A proline in the middle of a short, largely hydrophobic helix marks this site on a RusA family crossover junction endodeoxyribonuclease from Streptomycetaceae. Loops flank the helix, and the binder designed against it was a nanobody. All structures here were computed, and the effects on binding are estimates that no experiment has tested.

Target sequence: MIWDFVIPGIPLSVNSKDAKKKQRWIEHVRSCATGKLPEDGFPLSGDVSVSVTYFHSGGTDVDIDNILKRIIDGMYPEVMDDDAQIQDVSASRREMVGASFRNPPPIILPYLVSADPFVYVTVYAAMPQEELPWIGKMKR

Starting nanobody: QVQLQESGGGLVQAGGSLRLSCAASGNTLLTRILGWYRQAPGKEREFVAAIDYEGGAEYADSVKGRFTISRDNAKNTVYLQMNSLKPEDTAVYYCASVLGRYWGQGTQVTVSS

This is the structural model for those sequences.
């Protein structure tokens, strides 16, 4: 894991037509993604995998495949400046009510205590294609 | 159900230290993550620190480097060591459990200049 951050709130769908809501959400994401960036090493220069997890307290109708675009938009250009760097994306939703957490990332603890909905974003170095179990490098 | 009991508050001079305790009882699944919040008069309640069962901890920026949260799982008790206290730290400090459902009664911390 290279970088992680929390976005408090209910994520915005890419299908939202409200331009002001879109702008505010992207600005909110950017603020969260960049609030504590290290002095060096950003924007990230290598290929990355991005994982997005929406934590909620039940009753959500968020379509998880629709939340990625506006979150990734807020990560430009400070976290990464070229979307071609993103080799993998994943999105998950998880209900906090009735869950137990083992070794949770410390930065999510305030939101697990408050039970306010939030998004947890992680950025990994992408595994090189030649290291995948069924894809290799043809050169020897 | 969960009961949370804070202790350790008091009056202290700026630059001084206090140690708060939160004794938790009841359903142990609901006390695996415990946090400290504080509320000054006329202000909204704010996050101070939280800790998980394995010792992972998070702090508000305003207290990092001065406050340390810890826990004793055998006693199901969480501690907040507050060093280099400032008048701005004056508040009622609350212990809280996961999902915000259980709160202690609060303990007053007053930091005089």
């Amino acid at each position: 894991m290279i970088w992680d951050f929390v976005i408090p709130g209910i994520p915005l769908s890419v299908n939202s037509k409200d331009a002001k809501k879109k702008q505010r959400w992207i600005e909110h994401v950017r603020s969260c993604a960049t609030g504590k960036l290290p002095e060096d090493g950003f924007p990230l220069s290598g290929d990355v995998s991005v994982s997005v997890t929406y934590f909620h307290s039940g009753g959500t109708d968020v379509d998880i495949d629709n939340i990625l675009k506006r979150i990734i938009d807020g990560m430009y250009p400070e976290v990464m400046d070229d979307d071609a760097q993103i080799q993998d994306v994943s999105a998950s939703r998880r209900e906090m009510v009735g869950a137990s957490f083992r070794n949770p990332p410390p930065i999510i603890l305030p939101y697990l205590v408050s039970a306010d909905p939030f998004v947890y974003v992680t950025v990994y170095a992408a595994m090189p294609q030649e290291e995948l179990p069924w894809i290799g490098k043809m050169k020897r | 159900q969960v009961q949370l009991q804070e202790s350790g508050g008091g009056l202290v001079q700026a630059g001084g230290s206090l140690r708060l305790s939160c004794a938790a009882s009841g359903n142990t699944l609901l006390t695996r993550i415990l946090g400290w919040y504080r509320q000054a008069p006329g202000k909204e309640r704010e996050f101070v620190a939280a800790i998980d069962y394995e010792g992972g901890a998070e702090y508000a920026d305003s207290v990092k480097g001065r406050f340390t949260i810890s826990r004793d799982n055998a006693k199901n008790t969480v501690y907040l060591q507050m060093n280099s206290l400032k008048p701005e730290d004056t508040a009622v400090y609350y212990c809280a459990s996961v999902l915000g459902r259980y709160w202690g009664q609060g303990t007053q911390v007053t930091v005089s200049s």

Residues are numbered sequentially along each chain, without an antibody numbering scheme. In the starting model, the nanobody's framework residue F47 lay against that proline, target P110, while its Y37 hydrogen-bonded to the proline's backbone and touched target V113. From CDR1, I33 met target F101, L109 and L112. CDR2 reached across target R102 to P110, and CDR3 made backbone hydrogen bonds at the end of the helix. Each candidate was compared with the template, meaning the best design up to that point. All edits are to the nanobody.

The first candidate carried V98A/R101N in CDR3, and predicted affinity increased. V98 had only grazed target L112 and V113, whereas the smaller alanine settled against both, perhaps because it let the loop approach the helix more closely. Neither arginine nor asparagine at position 101 held a steady contact. The nanobody's L99 shifted toward target F101, giving up target V97, A115 and a backbone hydrogen bond to V113. The two edits could not be credited separately, and both entered the template.

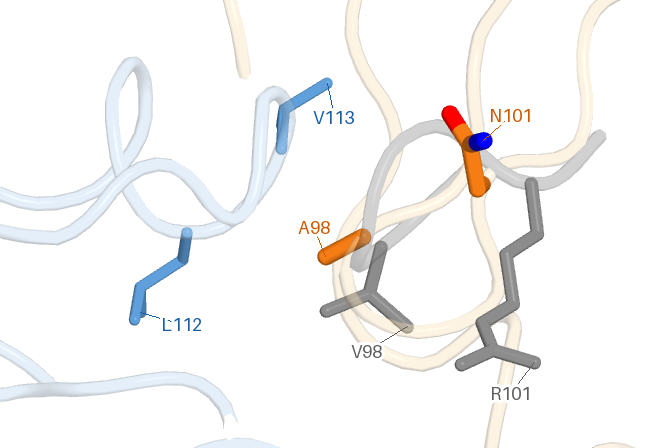
V98A/R101N near target L112 and V113, with old side chains in gray, new ones in orange and target residues in blue. These views use one predicted model apiece and draw its polar contacts as dashes; the discussion ignores those that don't recur across predictions.

E54Y/E58L, in CDR2, had a strongly negative predicted effect. In the template, E54 lay along target R102 and N103 and hydrogen-bonded to the N103 backbone, while E58 covered target P106, I107, L109 and P110. With both glutamates replaced, the complex could not be modeled reliably. Leucine might seem a natural partner for that nonpolar patch, but its effect could not be separated from that of the tyrosine.

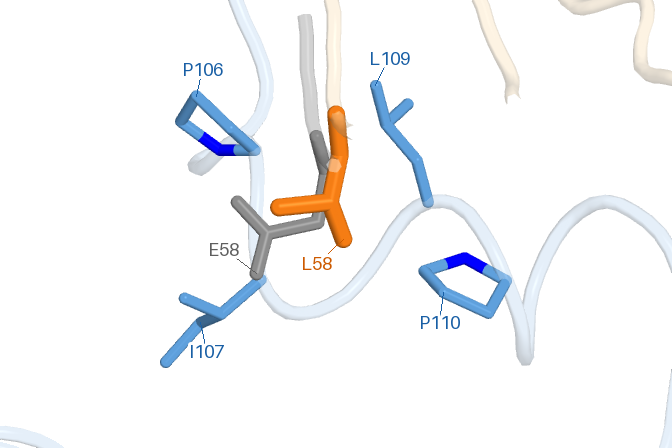
E58L beside target P106, I107, L109 and P110.

Combining A57W in CDR2 with the reversion A98V decreased predicted affinity. Tryptophan, for all its surface, merely brushed target P106 and L109, as alanine had. Valine again stood off from target L112 and V113, and the nanobody's L99 returned to its starting contacts. This was consistent with a preference for alanine at 98, although the tryptophan may have contributed.

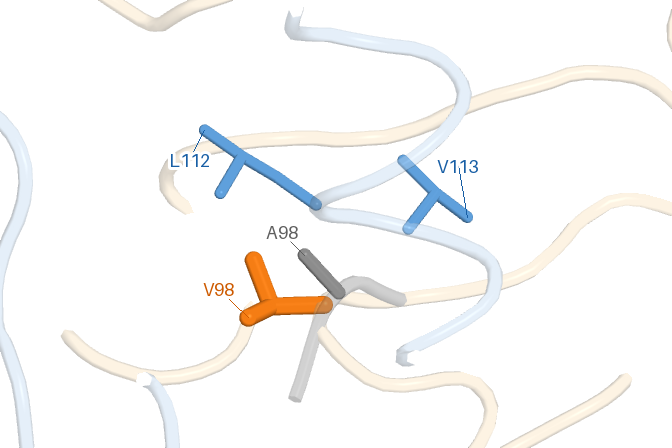
A98V next to target L112 and V113.

With the single CDR2 edit E54K, predicted affinity decreased sharply. Lysine kept only a faint contact with target N103, losing the glutamate's backbone hydrogen bond and its contact with target R102. A carboxylate can accept a hydrogen bond from a backbone amide, which lysine's amino group cannot, and a positive charge is a poor neighbor for arginine. CDR3 regained backbone bonds to target V113, but these evidently did not compensate.

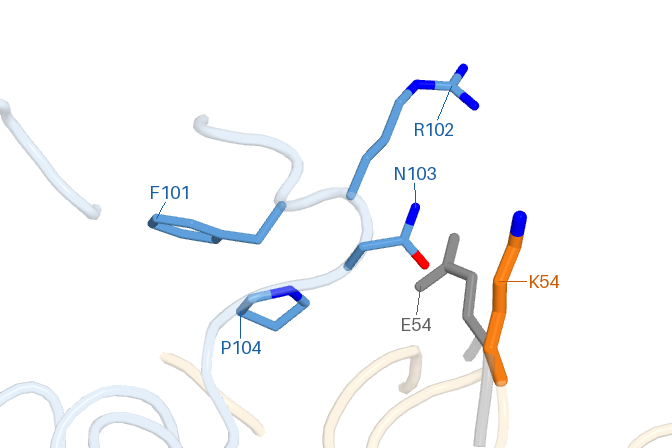
E54K with target F101, R102, N103 and P104.

The next candidate joined three CDR2 edits to one in CDR3, D52H/E54N/E58Y/A98I, and the predicted effect was strongly negative. No dependable binding geometry emerged. The edits removed the acidic side chains that had faced target R102, N103, P104 and the start of the helix, and put a branched residue where alanine had fitted against target L112 and V113. Any of these could have been responsible.

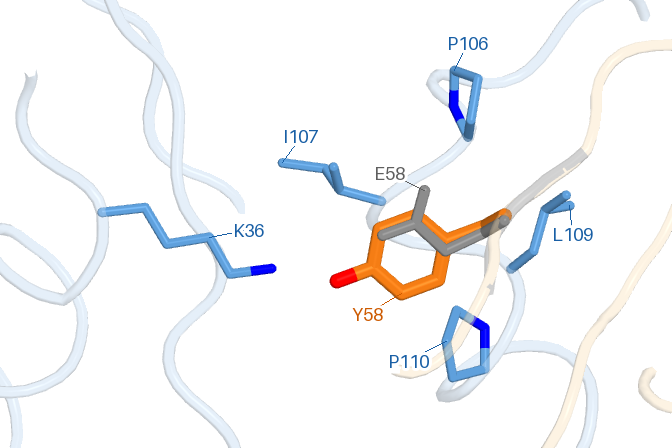
E58Y laid onto the template's pose, with target K36, P106, I107, L109 and P110.

For R32L in CDR1, the model gave a large decrease in affinity. The arginine had made only glancing contact with target S100, F101 and R102, and leucine made no steady contact at all. The hydrogen bond from the nanobody's E54 to target N103 also disappeared. A long polar side chain at 32 may therefore have helped organize this edge of the interface, more than its light contacts suggested.

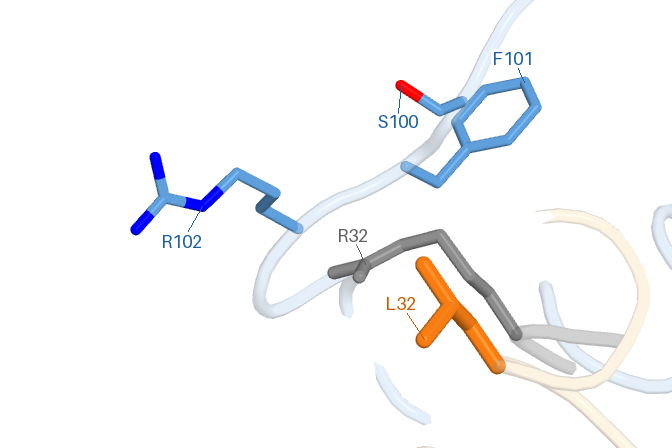
R32L alongside target S100, F101 and R102.

G35F, at the end of CDR1, also had a strongly negative predicted effect. Glycine had been just within reach of target V113, and with phenylalanine the nanobody could no longer be placed with confidence. The likely explanation was crowding, since the absence of a side chain can be what leaves room for a helix to lie against a binder.

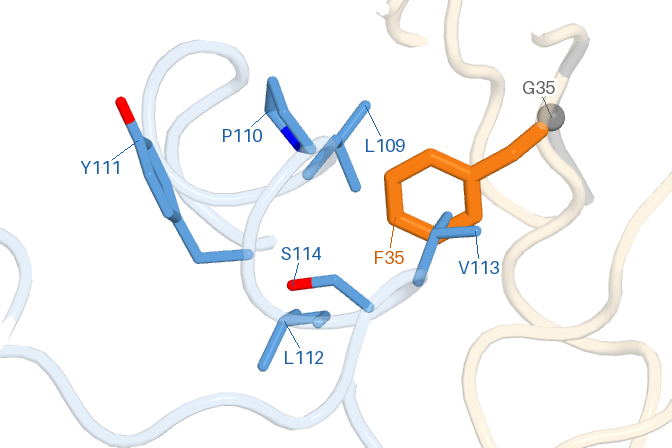
G35F laid onto the template's pose, with target L109, P110, Y111, L112, V113 and S114.

Predicted affinity increased with L99G in CDR3. Leucine had touched target M96, F101 and L112 and made a backbone hydrogen bond to L112. Glycine surrendered these contacts and bonded instead to the backbone of target G98. Elsewhere, the nanobody's Y37 gained target S114 and its I33 lost target L112. Glycine can adopt backbone angles unfavorable to other residues, which may have let CDR3 meet the target loop with less strain. The edit was carried forward.

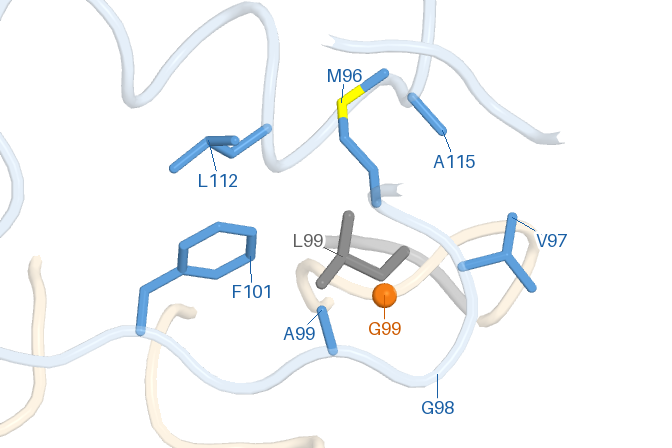
L99G among target M96, V97, G98, A99, F101, L112 and A115.

When L30T in CDR1 was paired with G99D, the predicted effect was strongly negative. Both positions had engaged target G98, the leucine through its side chain and the glycine through its backbone. The candidate had no reliable pose. A shorter, more polar residue at 30 could have weakened the packing, or aspartate could have brought unwelcome charge and stiffness to CDR3.

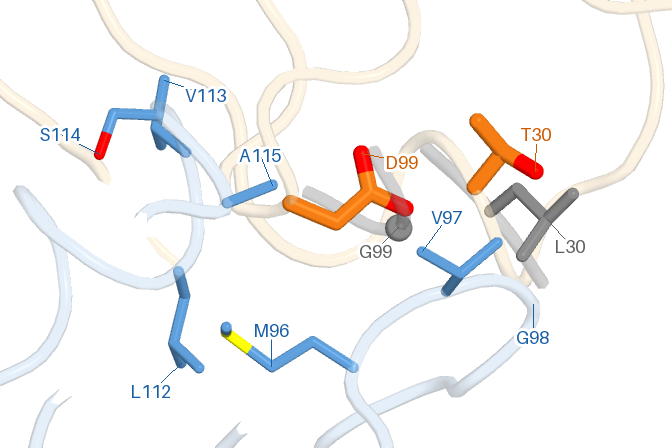
G99D/L30T laid onto the template's pose, with target M96, V97, G98, L112, V113, S114 and A115.

D52L/E58F/A98V/G99M made CDR2 and CDR3 more hydrophobic, and predicted affinity decreased steeply. The original residues had met target P104, the helix, and the backbone of target G98, but the new arrangement was too uncertain to assign contacts. Matching a nonpolar surface with more nonpolar bulk was not enough, though no single edit could be blamed.

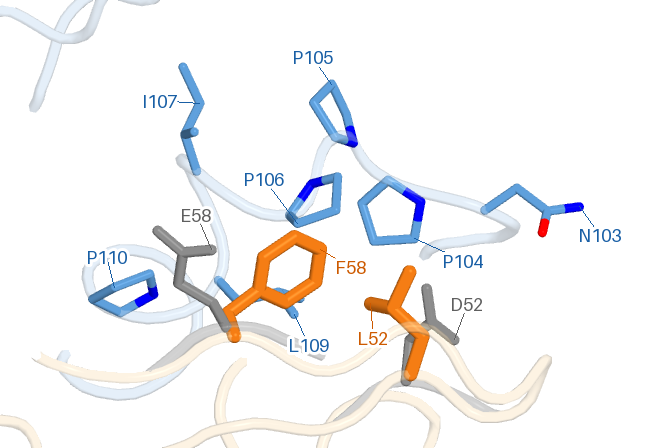
E58F/D52L laid onto the template's pose, with target N103, P104, P105, P106, I107, L109 and P110.

The candidate L29V/L30F/D52S/A57T, spanning CDR1 and CDR2, had a positive predicted effect. Valine rested against target S100, which leucine had only skimmed. Phenylalanine kept the contact with target G98, where the lack of a side chain leaves a flat surface suited to a ring. Serine stayed against target P104 without aspartate's charge, and threonine remained marginal to target P106 and L109. In CDR3, A98 gained target F101, N101 reached target A115, and G99 added a backbone hydrogen bond to target A99. The gain belonged to the set as a whole, which became the new template.

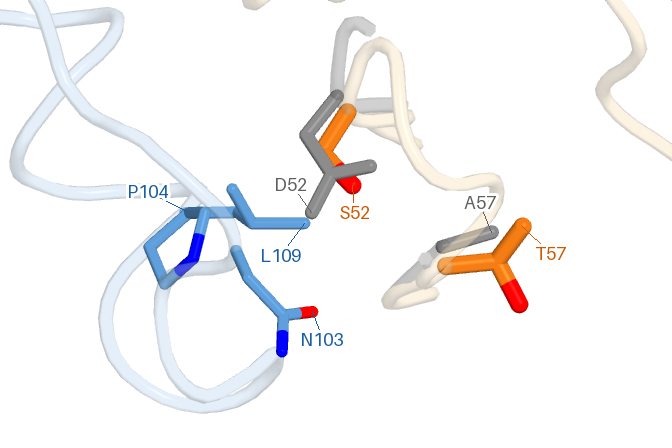
D52S/A57T near target N103, P104 and L109.

Tried alone on this template, A98V decreased predicted affinity. Valine kept alanine's contacts with target F101 and L112, and CDR3 gained backbone bonds to target L112 and V113. Farther away, however, the nanobody's I33 lost target P104, its Y37 lost target S114, and its E58 lost target L109. The extra methyl groups seemed to alter the seating of the whole interface. This comparison isolated the preference for alanine over valine.

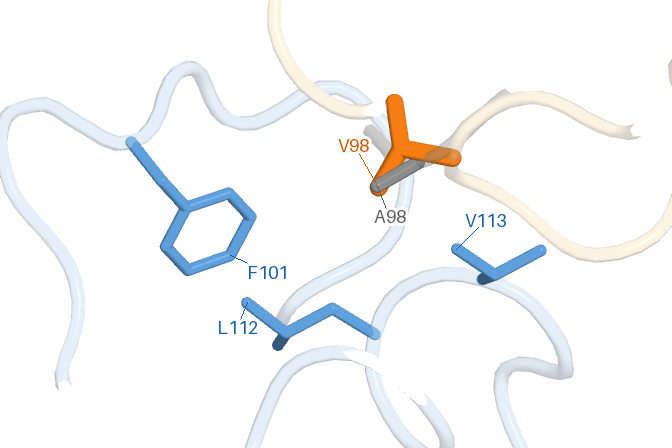
A98V against target F101, L112 and V113.

V29T/F30V/A96F/N101L changed CDR1 and CDR3 together, with a strongly negative predicted effect. The nanobody shifted on the target, and neither new CDR1 residue held a steady contact. A96 had lain at the fringe of target V113, but phenylalanine met target L109, while position 101 moved from target A115 to the edge of P106. The nanobody's Y37 lost both its hydrogen bond to target P110 and its contact with V113. Bulk at 96 may have displaced the helix, although the other edits offered competing explanations.

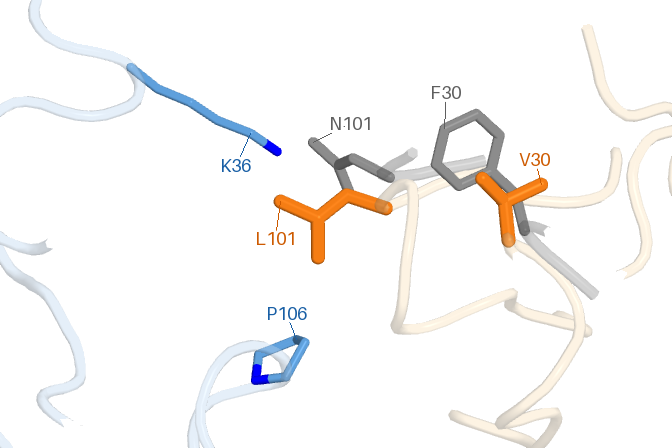
N101L/F30V with target K36 and P106, the old binder laid onto the new pose.

On its own, E58F in CDR2 had a negative predicted effect. The ring covered target P106 and P110 as glutamate had, trading target L109 for I107, and the nanobody's D61 formed a salt bridge with target K36. At the other side of the site, its Y37, G99 and N101 lost their links to target S114, A99 and A115, respectively. Glutamate's flexible methylene groups may have supplied enough nonpolar contact without disturbing those distant interactions.

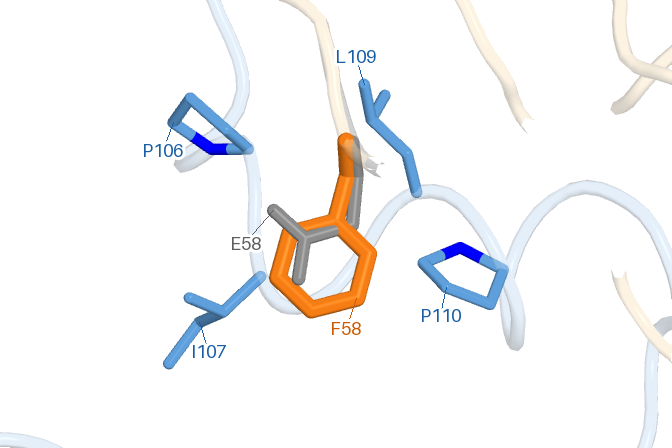
E58F over target P106, I107, L109 and P110.

Predicted affinity decreased greatly with V29L/G35N/E54D/T57N in CDR1 and CDR2, and no trustworthy pose was found. Leucine at 29 had been tolerated earlier, and position 57 had only ever been peripheral. Suspicion therefore fell on the side chain added at 35, near target V113, and on the shortened acid at 54, which might not have reached the backbone of target N103. Neither edit was tested alone.

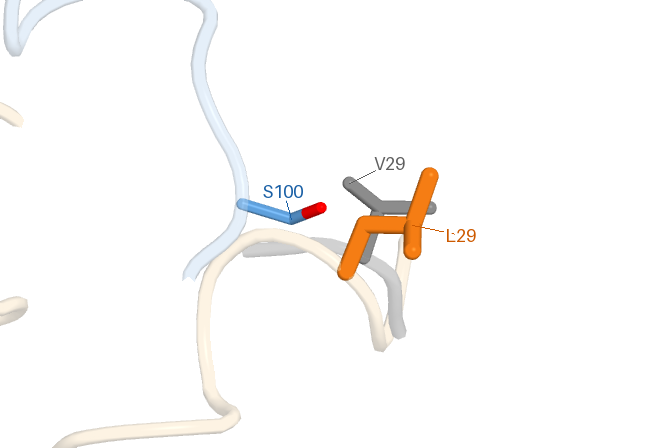
V29L laid onto the template's pose, beside target S100.

V29F in CDR1 left predicted affinity essentially unchanged. Phenylalanine extended the contact from target S100 to A99, and its backbone hydrogen-bonded to S100. The nanobody's I33 regained target L112, while its N101 lost target A115. Position 29 apparently had room for a ring but drew no net benefit from it, and the template kept valine.

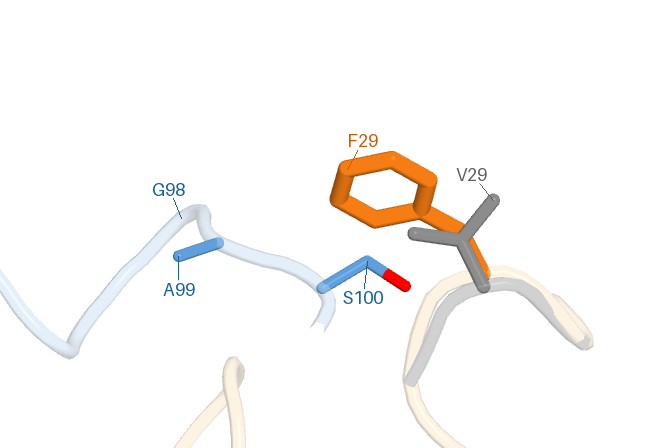
F29, from the V29F edit, with target G98, A99 and S100.

The combination F30M/A96Y/A98D/G99Y, in CDR1 and CDR3, had a strongly negative predicted effect and left the binding geometry unresolved. It removed the ring that had covered target G98, replaced two small CDR3 residues with tyrosines, and put a carboxylate where alanine had touched target F101 and L112. Crowding and the cost of burying a charge were both plausible causes.

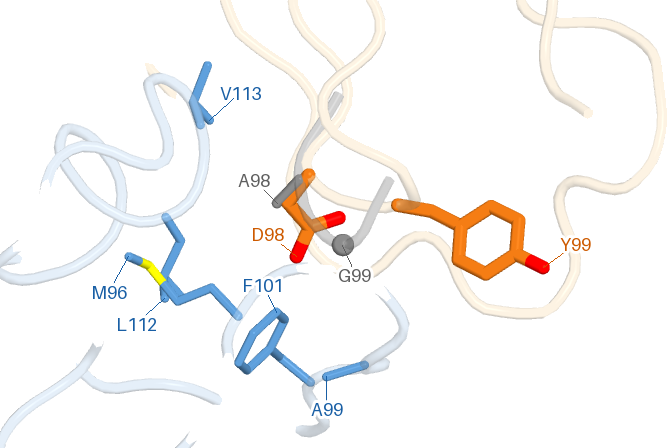
G99Y/A98D laid onto the template's pose, with target M96, A99, F101, L112 and V113.

With F30I in CDR1 and S52R in CDR2, predicted affinity decreased markedly. Serine had touched only target P104, whereas arginine spread over target N103, P104, P106 and L109, hydrogen-bonding to N103 and the P104 backbone. Isoleucine, however, lost the contact with target G98. The nanobody's R32 also lost a hydrogen bond it had been making to the backbone of target F101, and its G99 lost the bond to target A99. The richer contacts at 52 apparently did not offset a weaker hold on the target loop, and either edit might have caused that loosening.

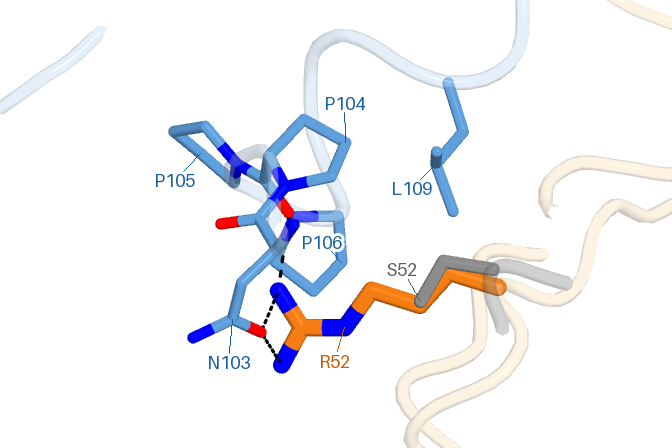
S52R with target N103, P104, P105, P106 and L109.

The best design overall carried L29V/L30F/D52S/A57T/V98A/L99G/R101N. Its predicted affinity was far higher than that of the starting nanobody, and its interface was modeled with confidence.

Final nanobody: QVQLQESGGGLVQAGGSLRLSCAASGNTVFTRILGWYRQAPGKEREFVAAISYEGGTEYADSVKGRFTISRDNAKNTVYLQMNSLKPEDTAVYYCASAGGNYWGQGTQVTVSS

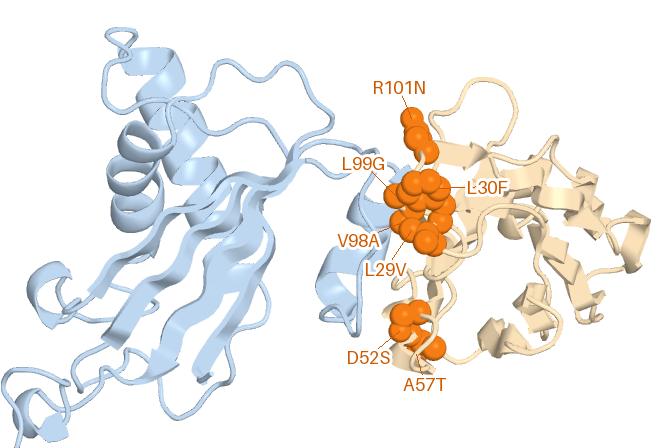
The whole final complex, with the target in pale blue, the nanobody in pale orange and side chains that differ from the start as orange spheres.

The predictions favored a binder that cradled the target helix with nonpolar side chains and held the preceding loop through its backbone. On the nanobody, I33, Y37, F47 and A50 formed the cradle for target L109, P110 and V113, with Y37 adding a backbone hydrogen bond, though these positions were never varied. The single edits supported glutamate at 54 beside target R102 and N103, arginine at 32 near the backbone of target F101, and glutamate over phenylalanine at 58. They also favored small residues close to the target: glycine at 35, alanine at 98 and glycine at 99. Phenylalanine at 30 and serine at 52 were supported only as part of a group, while position 29 accepted valine or phenylalanine.

The predictions argued against bulk at 35, 98 and 99, a positive charge at 54, and exchanging the polar residues at 32 and 58 for hydrophobic ones. They favored a close fit to helix and loop together over extra contacts at any one position.